The target is a CGNR zinc finger domain-containing protein from Actinomycetes, and the candidate binder is a 64-residue miniprotein.

Target sequence: MSGSAALDLVGTVTWRRADPTELLTGPADLARWLDACADLPDGVTVTPEILGRARDLREAVHRLATDRLAGRAFDPAALAVVNGTARGPGLTVQLDDHGTRRTGDADAVLAELARDAVAVLADRDTPLKECGRPACTRLYLDRSRGARRTWCGMDECGNRVKAAAYRARKKTITGS

Starting binder: GYRAVAEPDGDILHVEIYDGDELVDEFFVYDFEDEEEIREIARDVEENPEELYEMFIEEIRAQR

The site spans an arginine-rich target loop around R143 to R149, a short strand from R160 to K162, and the helix that follows. Every structure here is computed, and every binding outcome is inferred from those structures, not measured. Mutations are always in the binder, which starts without a reliable pose on the target.

## Round 1: positions 27 and 28

The first mutations are F to V at position 27 and F to E at position 28, in the binder's third strand. Neither phenylalanine has known contacts yet. Predicted binding is essentially unchanged, and the variant also lacks a reliable pose.

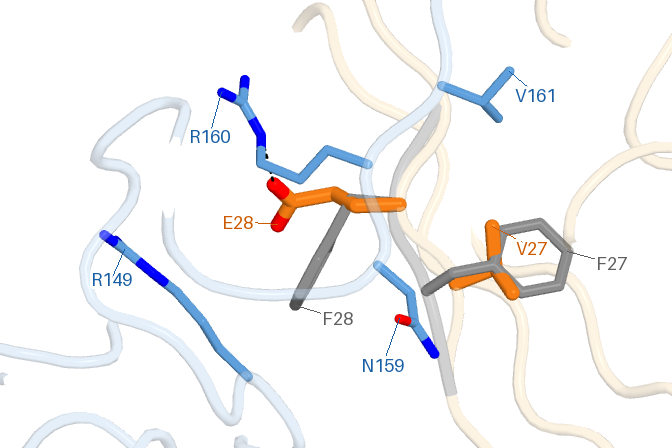
Mutations at 27 and 28 near target R149 and N159 to V161, with old side chains gray, new ones orange and target residues blue. Only one of the repeated predictions is pictured each time, with dashes for its possible hydrogen bonds; some don't hold up in repeat predictions, and the text doesn't count them.

## Round 2: positions 27 and 30

In the same unplaced strand, F to Y at position 27 adds a hydroxyl and Y to F at position 30 removes one. The calculation has no real preference, and no dependable interface appears.

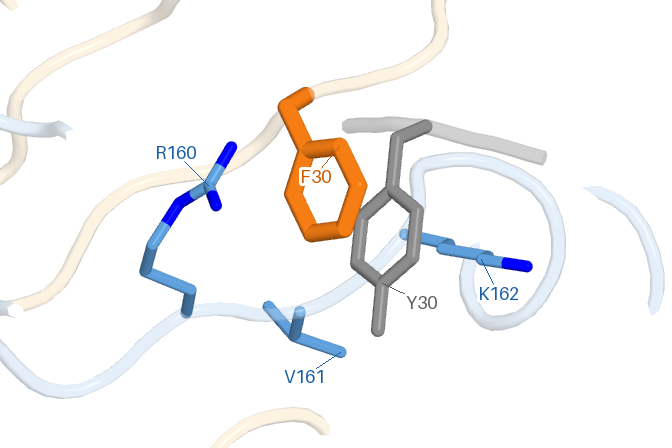
Y to F at 30, with target R160, V161 and K162.

## Round 3: positions 21 and 40

Two acids with no established partners go: D to N at position 21, in a loop, and E to L at position 40, in the first helix. Predicted binding stays level, and the binder's placement remains uncertain.

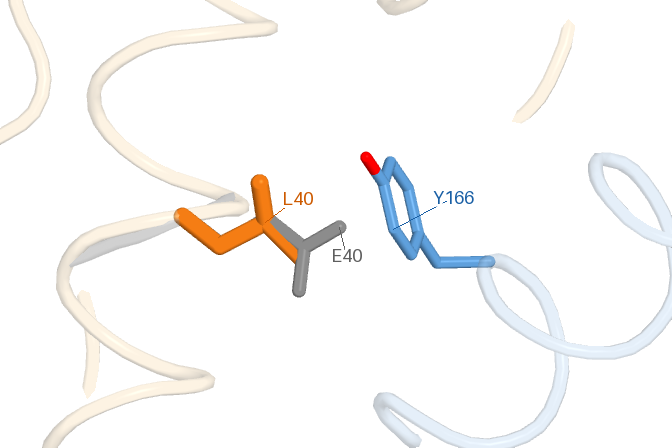
E to L at 40, with target Y166.

## Round 4: positions 21 and 41

Next come D to Q at position 21 and I to F at position 41, in the first helix, again with no contacts to go on. The pair is neither favored nor disfavored by the calculation. The added ring brings no settled pose.

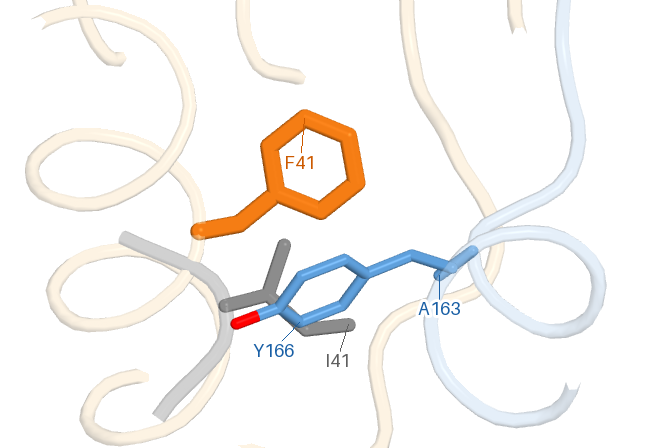
I to F at 41, with target A163 and Y166.

## Round 5: positions 18 and 55

Y to F at position 18, in the second strand, accompanies M to L at position 55, in the second helix. Neither old residue has an assigned partner. Predicted binding hardly moves. With no pose on either side, such ties say little about the individual positions.

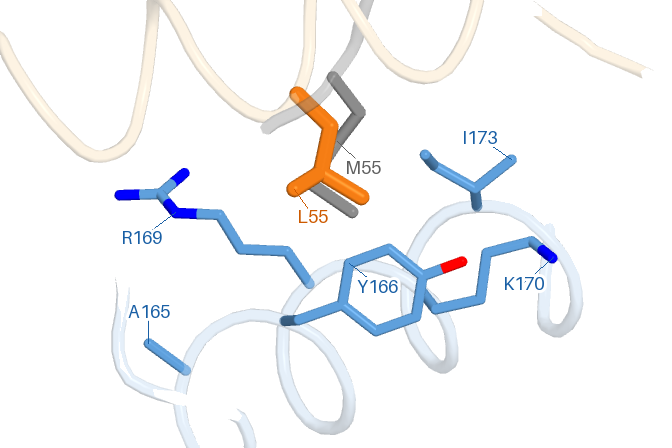
M to L at 55, with target A165, Y166, R169, K170 and I173.

## Round 6: position 5

V to E at position 5 replaces a small branched residue in the first strand, whose contacts are unknown. This is predicted to strengthen binding, and the variant becomes the best design so far. A confident pose emerges, with E5 lying against target R145. A longer side chain may reach that arginine more easily, and the charge could help, although no salt bridge forms.

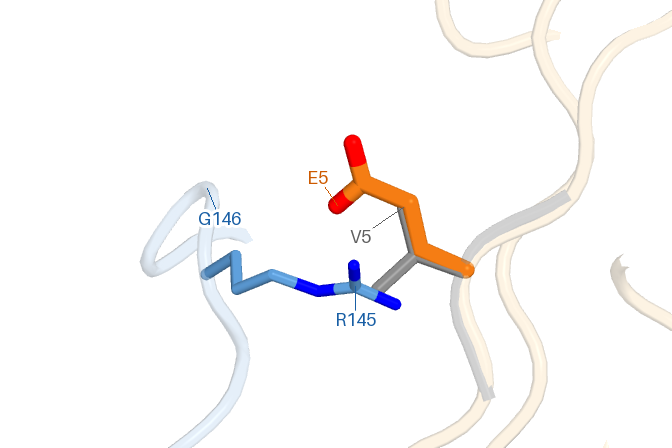
V to E at 5, with target R145 and G146.

## Round 7: position 41

I to M at position 41 alters a residue resting on target Y166. Predicted binding is about the same, so the isoleucine stays. Methionine touches the same ring while other contacts come and go, suggesting that either hydrophobic shape serves.

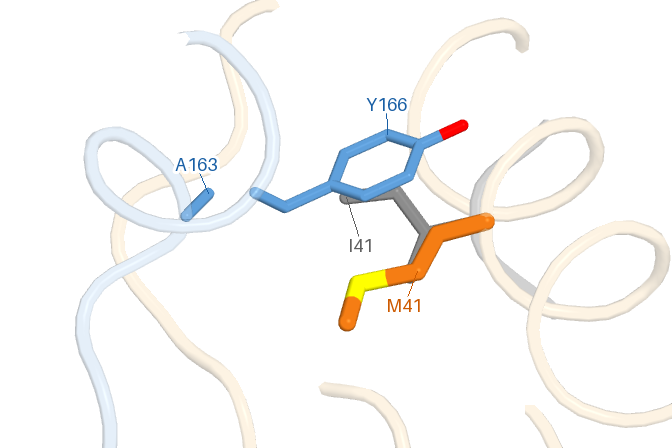
I to M at 41, with target A163 and Y166.

## Round 8: position 52

From the second helix, binder L52 also leans on target Y166, and the mutation is L to M at position 52. The calculation sees little difference. Methionine preserves the contact, probably doing the same nonpolar job, and is not adopted.

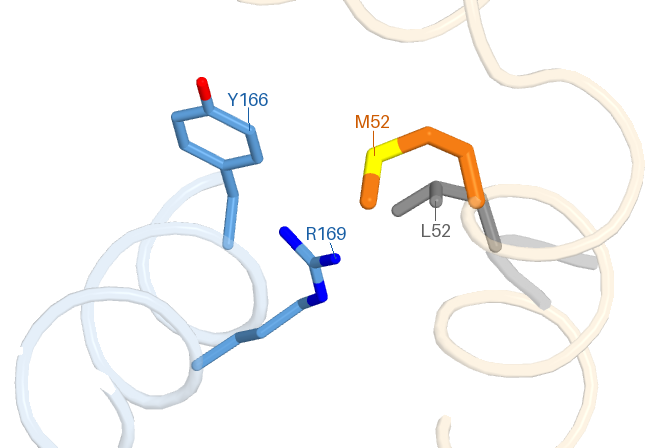
L to M at 52, with target Y166 and R169.

## Round 9: position 32

F to P at position 32 removes a loop aromatic that sits against target A163. Predicted binding holds steady, and the best design so far stands. Proline only grazes A163, so that contact seems to contribute little.

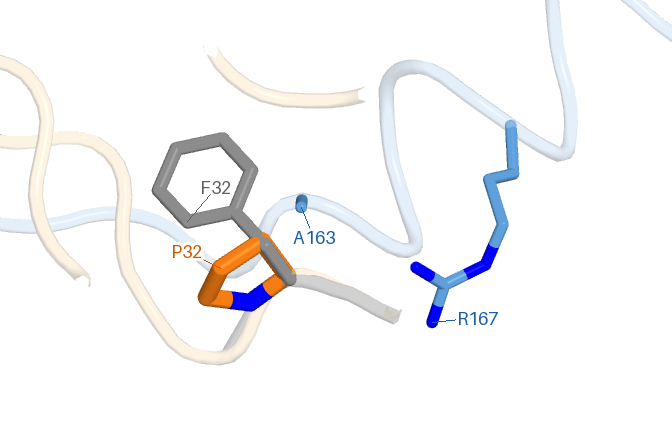
F to P at 32, with target A163 and R167.

## Round 10: positions 40 and 46

This round combines E to K at position 40 with E to G at position 46. Binder E40 packs against and hydrogen-bonds to target Y166 and forms a salt bridge with K170, while binder E46 pairs with target R145. The mutations are predicted to weaken binding and are dropped. The pose becomes unreliable. Losing two acids and adding a lysine plausibly suits this positive surface poorly, though glycine may also loosen the helix.

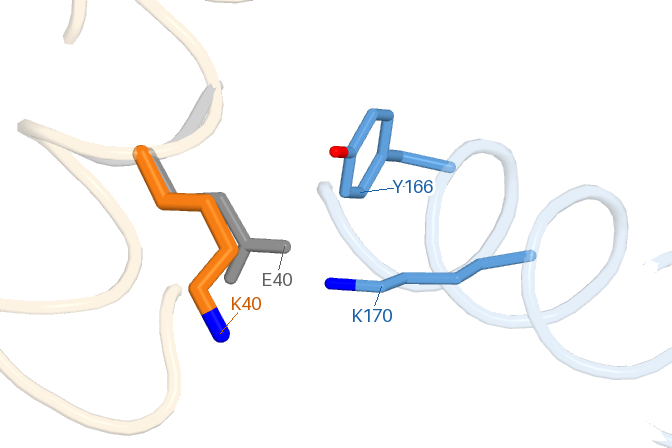
E to K at 40, with target Y166 and K170.

## Round 11: positions 28 and 37

F to T at position 28 comes with E to A at position 37. Binder F28 nestles among target R149, W151, G153 and R160, its backbone hydrogen-bonded to N159 and V161. Binder E37 makes a salt bridge with target R167. Predicted binding is weaker, and the pair is discarded. No firm pose survives, perhaps because threonine cannot fill the ring's space, perhaps because the charge pair is gone.

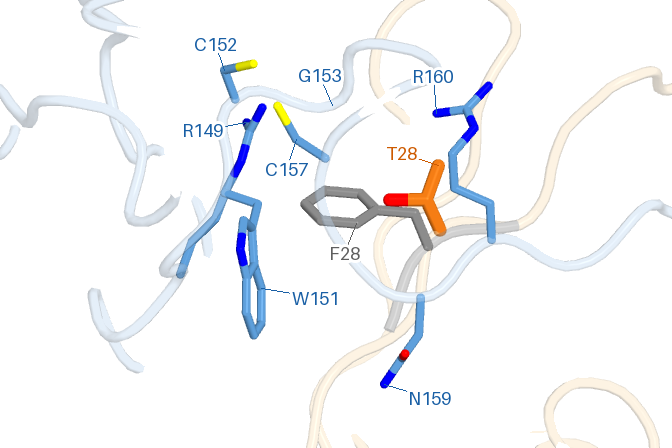
F to T at 28, with target R149, W151, G153 and R160.

## Round 12: positions 9 and 30

The mutations are D to Y at position 9 and Y to I at position 30. Binder D9 forms a salt bridge with target R149. Binder Y30 lies along target R160 to K162, with backbone hydrogen bonds to V161 and A163. The calculation disfavors the variant, which is set aside. Its placement is uncertain, and either the missing acid or the missing ring could be responsible.

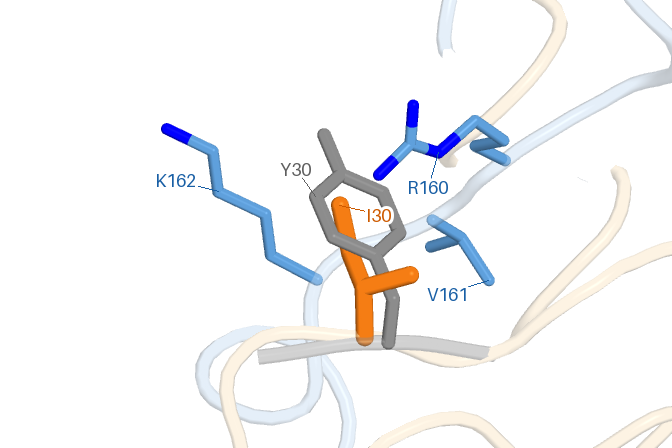
Y to I at 30, with target R160, V161 and K162.

## Round 13: positions 14 and 23

H to Y at position 14, in the second strand, joins L to M at position 23, in the third. The old residues touch target R149 and R148, respectively. Together the mutations are predicted to boost binding, and both carry forward.

Y14 keeps R149 and also reaches target S144, while M23 stays on R148. Target K170 trades its salt bridge from binder E40 to D44, and two contacts with the target helix disappear. The larger ring may cover the loop better, but its effect cannot be separated from methionine's.

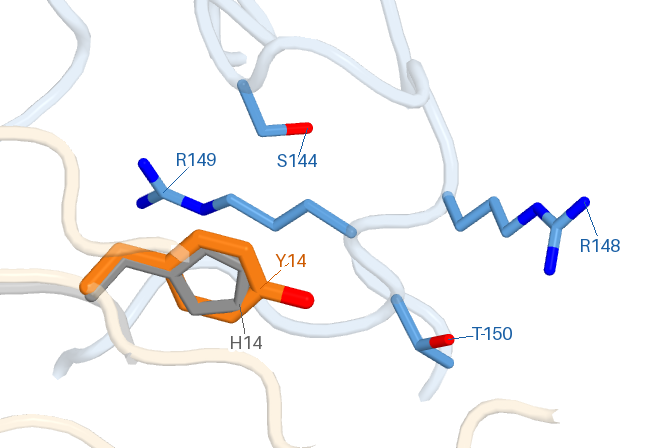
H to Y at 14, with target S144, R148, R149 and T150.

## Round 14: position 12

I to Y at position 12 enlarges a second-strand residue that skims target R149 and G153. Predicted binding is weaker, so isoleucine remains. Tyrosine only brushes target M1, G153 and R160. Binder E7 loses touch with target R143 and S144, and the salt bridge to K170 breaks, hinting that the extra bulk shifts the fit.

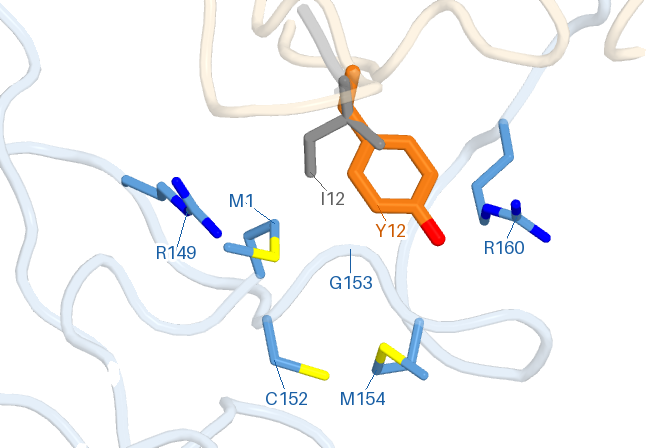
I to Y at 12, with target M1, R149, G153 and R160.

## Round 15: positions 28 and 31

F to D at position 28 removes the ring beside target W151 and R160. D to M at position 31 replaces a loop residue in marginal contact with target K162, A163 and R167. The pair is predicted to diminish binding sharply and is not kept. The binder has no dependable pose. Given its far richer contacts, F28 is the likelier cause, though it is not tested alone.

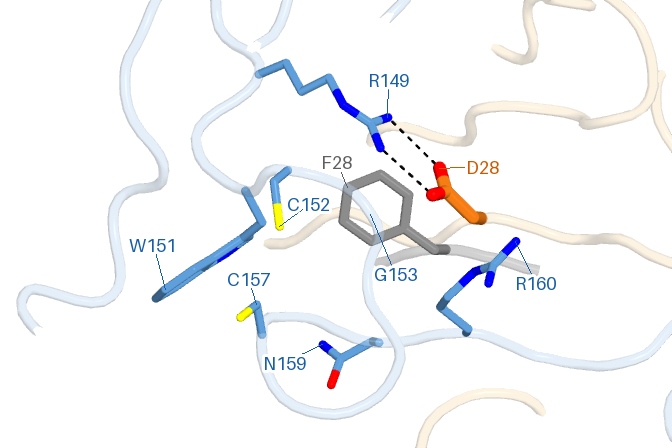
F to D at 28, with target R149, W151, G153 and R160.

## Round 16: positions 28 and 56

F to H at position 28 puts a smaller, polar ring in the same spot. F to A at position 56 trims a second-helix residue that presses on target V161 and Y166. Predicted binding is far weaker, and both phenylalanines stay. The pose again becomes uncertain, probably because hydrophobic packing is lost at one or both positions.

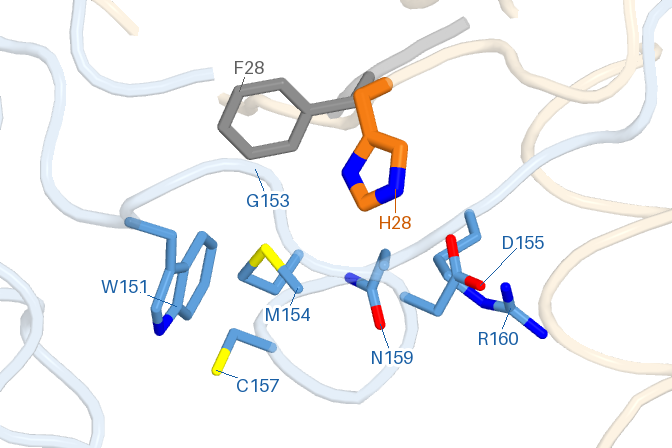
F to H at 28, with target W151, G153, N159 and R160.

## Round 17: position 16

E to N at position 16 changes a second-strand acid that only lightly touches target S144, R148 and R149. The calculation strongly disfavors it, so glutamate is retained. Asparagine makes no lasting contact, and binder E7 and D44 lose target R143 and K170, respectively. These contacts hardly explain so large a drop, but negative charge near the arginines may matter even without tight pairing.

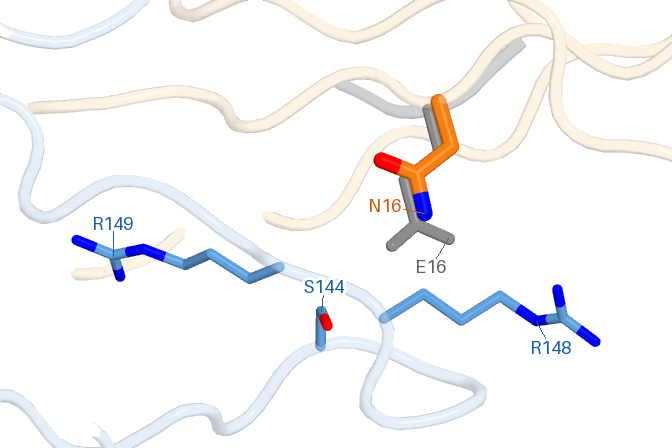
E to N at 16, with target S144, R148 and R149.

## Round 18: positions 5 and 40

E to F at position 5 replaces the residue lying on target R145, and E to N at position 40 shortens one that hydrogen-bonds to target Y166. Predicted binding is little changed, and neither is adopted. F5 still rests on R145, N40 has no steady partner, and binder I12 settles against target G153. Unless the effects cancel, reach may count for more than charge at 5, and E40's hydrogen bond is dispensable.

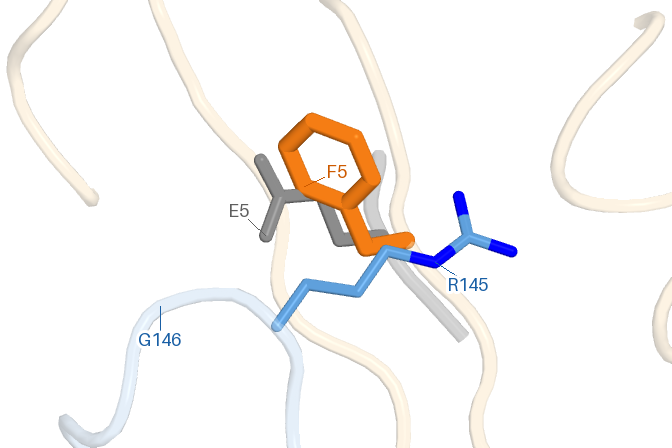
E to F at 5, with target R145 and G146.

## Round 19: positions 18 and 25

Y to L at position 18 is paired with D to N at position 25, in the third strand. The tyrosine grazes target G146 and R148, and the aspartate grazes target N159. Predicted binding is much stronger, and both mutations are kept.

L18 and N25 themselves barely meet R148 and N159. The gains lie elsewhere: binder E5 forms a salt bridge with target R148, E16 packs against it, and I12 meets target G153. Removing the ring may let R148 approach those acids, but neither mutation can be credited alone.

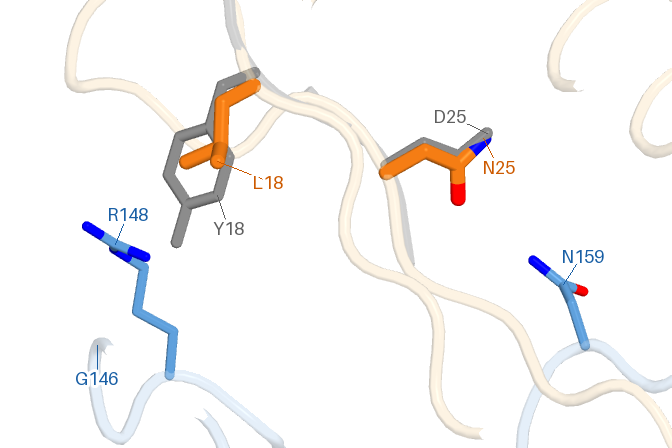
Y to L at 18 and D to N at 25, with target G146, R148 and N159.

## What this target wants

The best design overall comes from round 19 and carries E5, Y14, L18, M23 and N25. It has a confident modelled interface and far stronger predicted binding than the start.

Final binder: GYRAEAEPDGDILYVEILDGDEMVNEFFVYDFEDEEEIREIARDVEENPEELYEMFIEEIRAQR

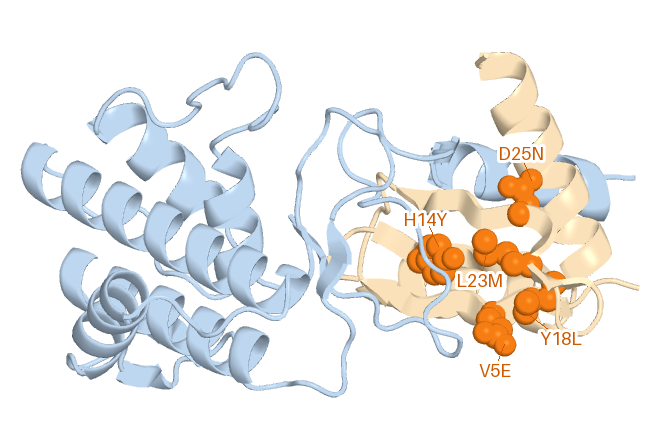
The final complex, with the target pale blue, the binder pale orange and mutated side chains as orange spheres.

The predictions favor a binder strand that pairs with the target's short strand through the backbone at positions 28 and 30. Both hold aromatics, with F28 tucked against target W151 and R160. Hydrophobic residues at binder positions 41, 52, 55 and 56 surround target Y166, and methionine serves equally well at 41 or 52.

Around that core, the calculation favors acids facing the target's arginines: binder E5 and E16 at R148, D9 at R149, E33 and E37 at R167, and E46 at R145. Position 5 also appears to accept an aromatic. Y14 with M23, and L18 with N25, are favored as pairs.

The clearest things to avoid, by prediction, are asparagine at 16 and tyrosine at 12, each tested alone. Paired mutations also caution against small or polar residues at 28, losing the rings at 30 or 56, and removing the acids at 9, 37 or 46.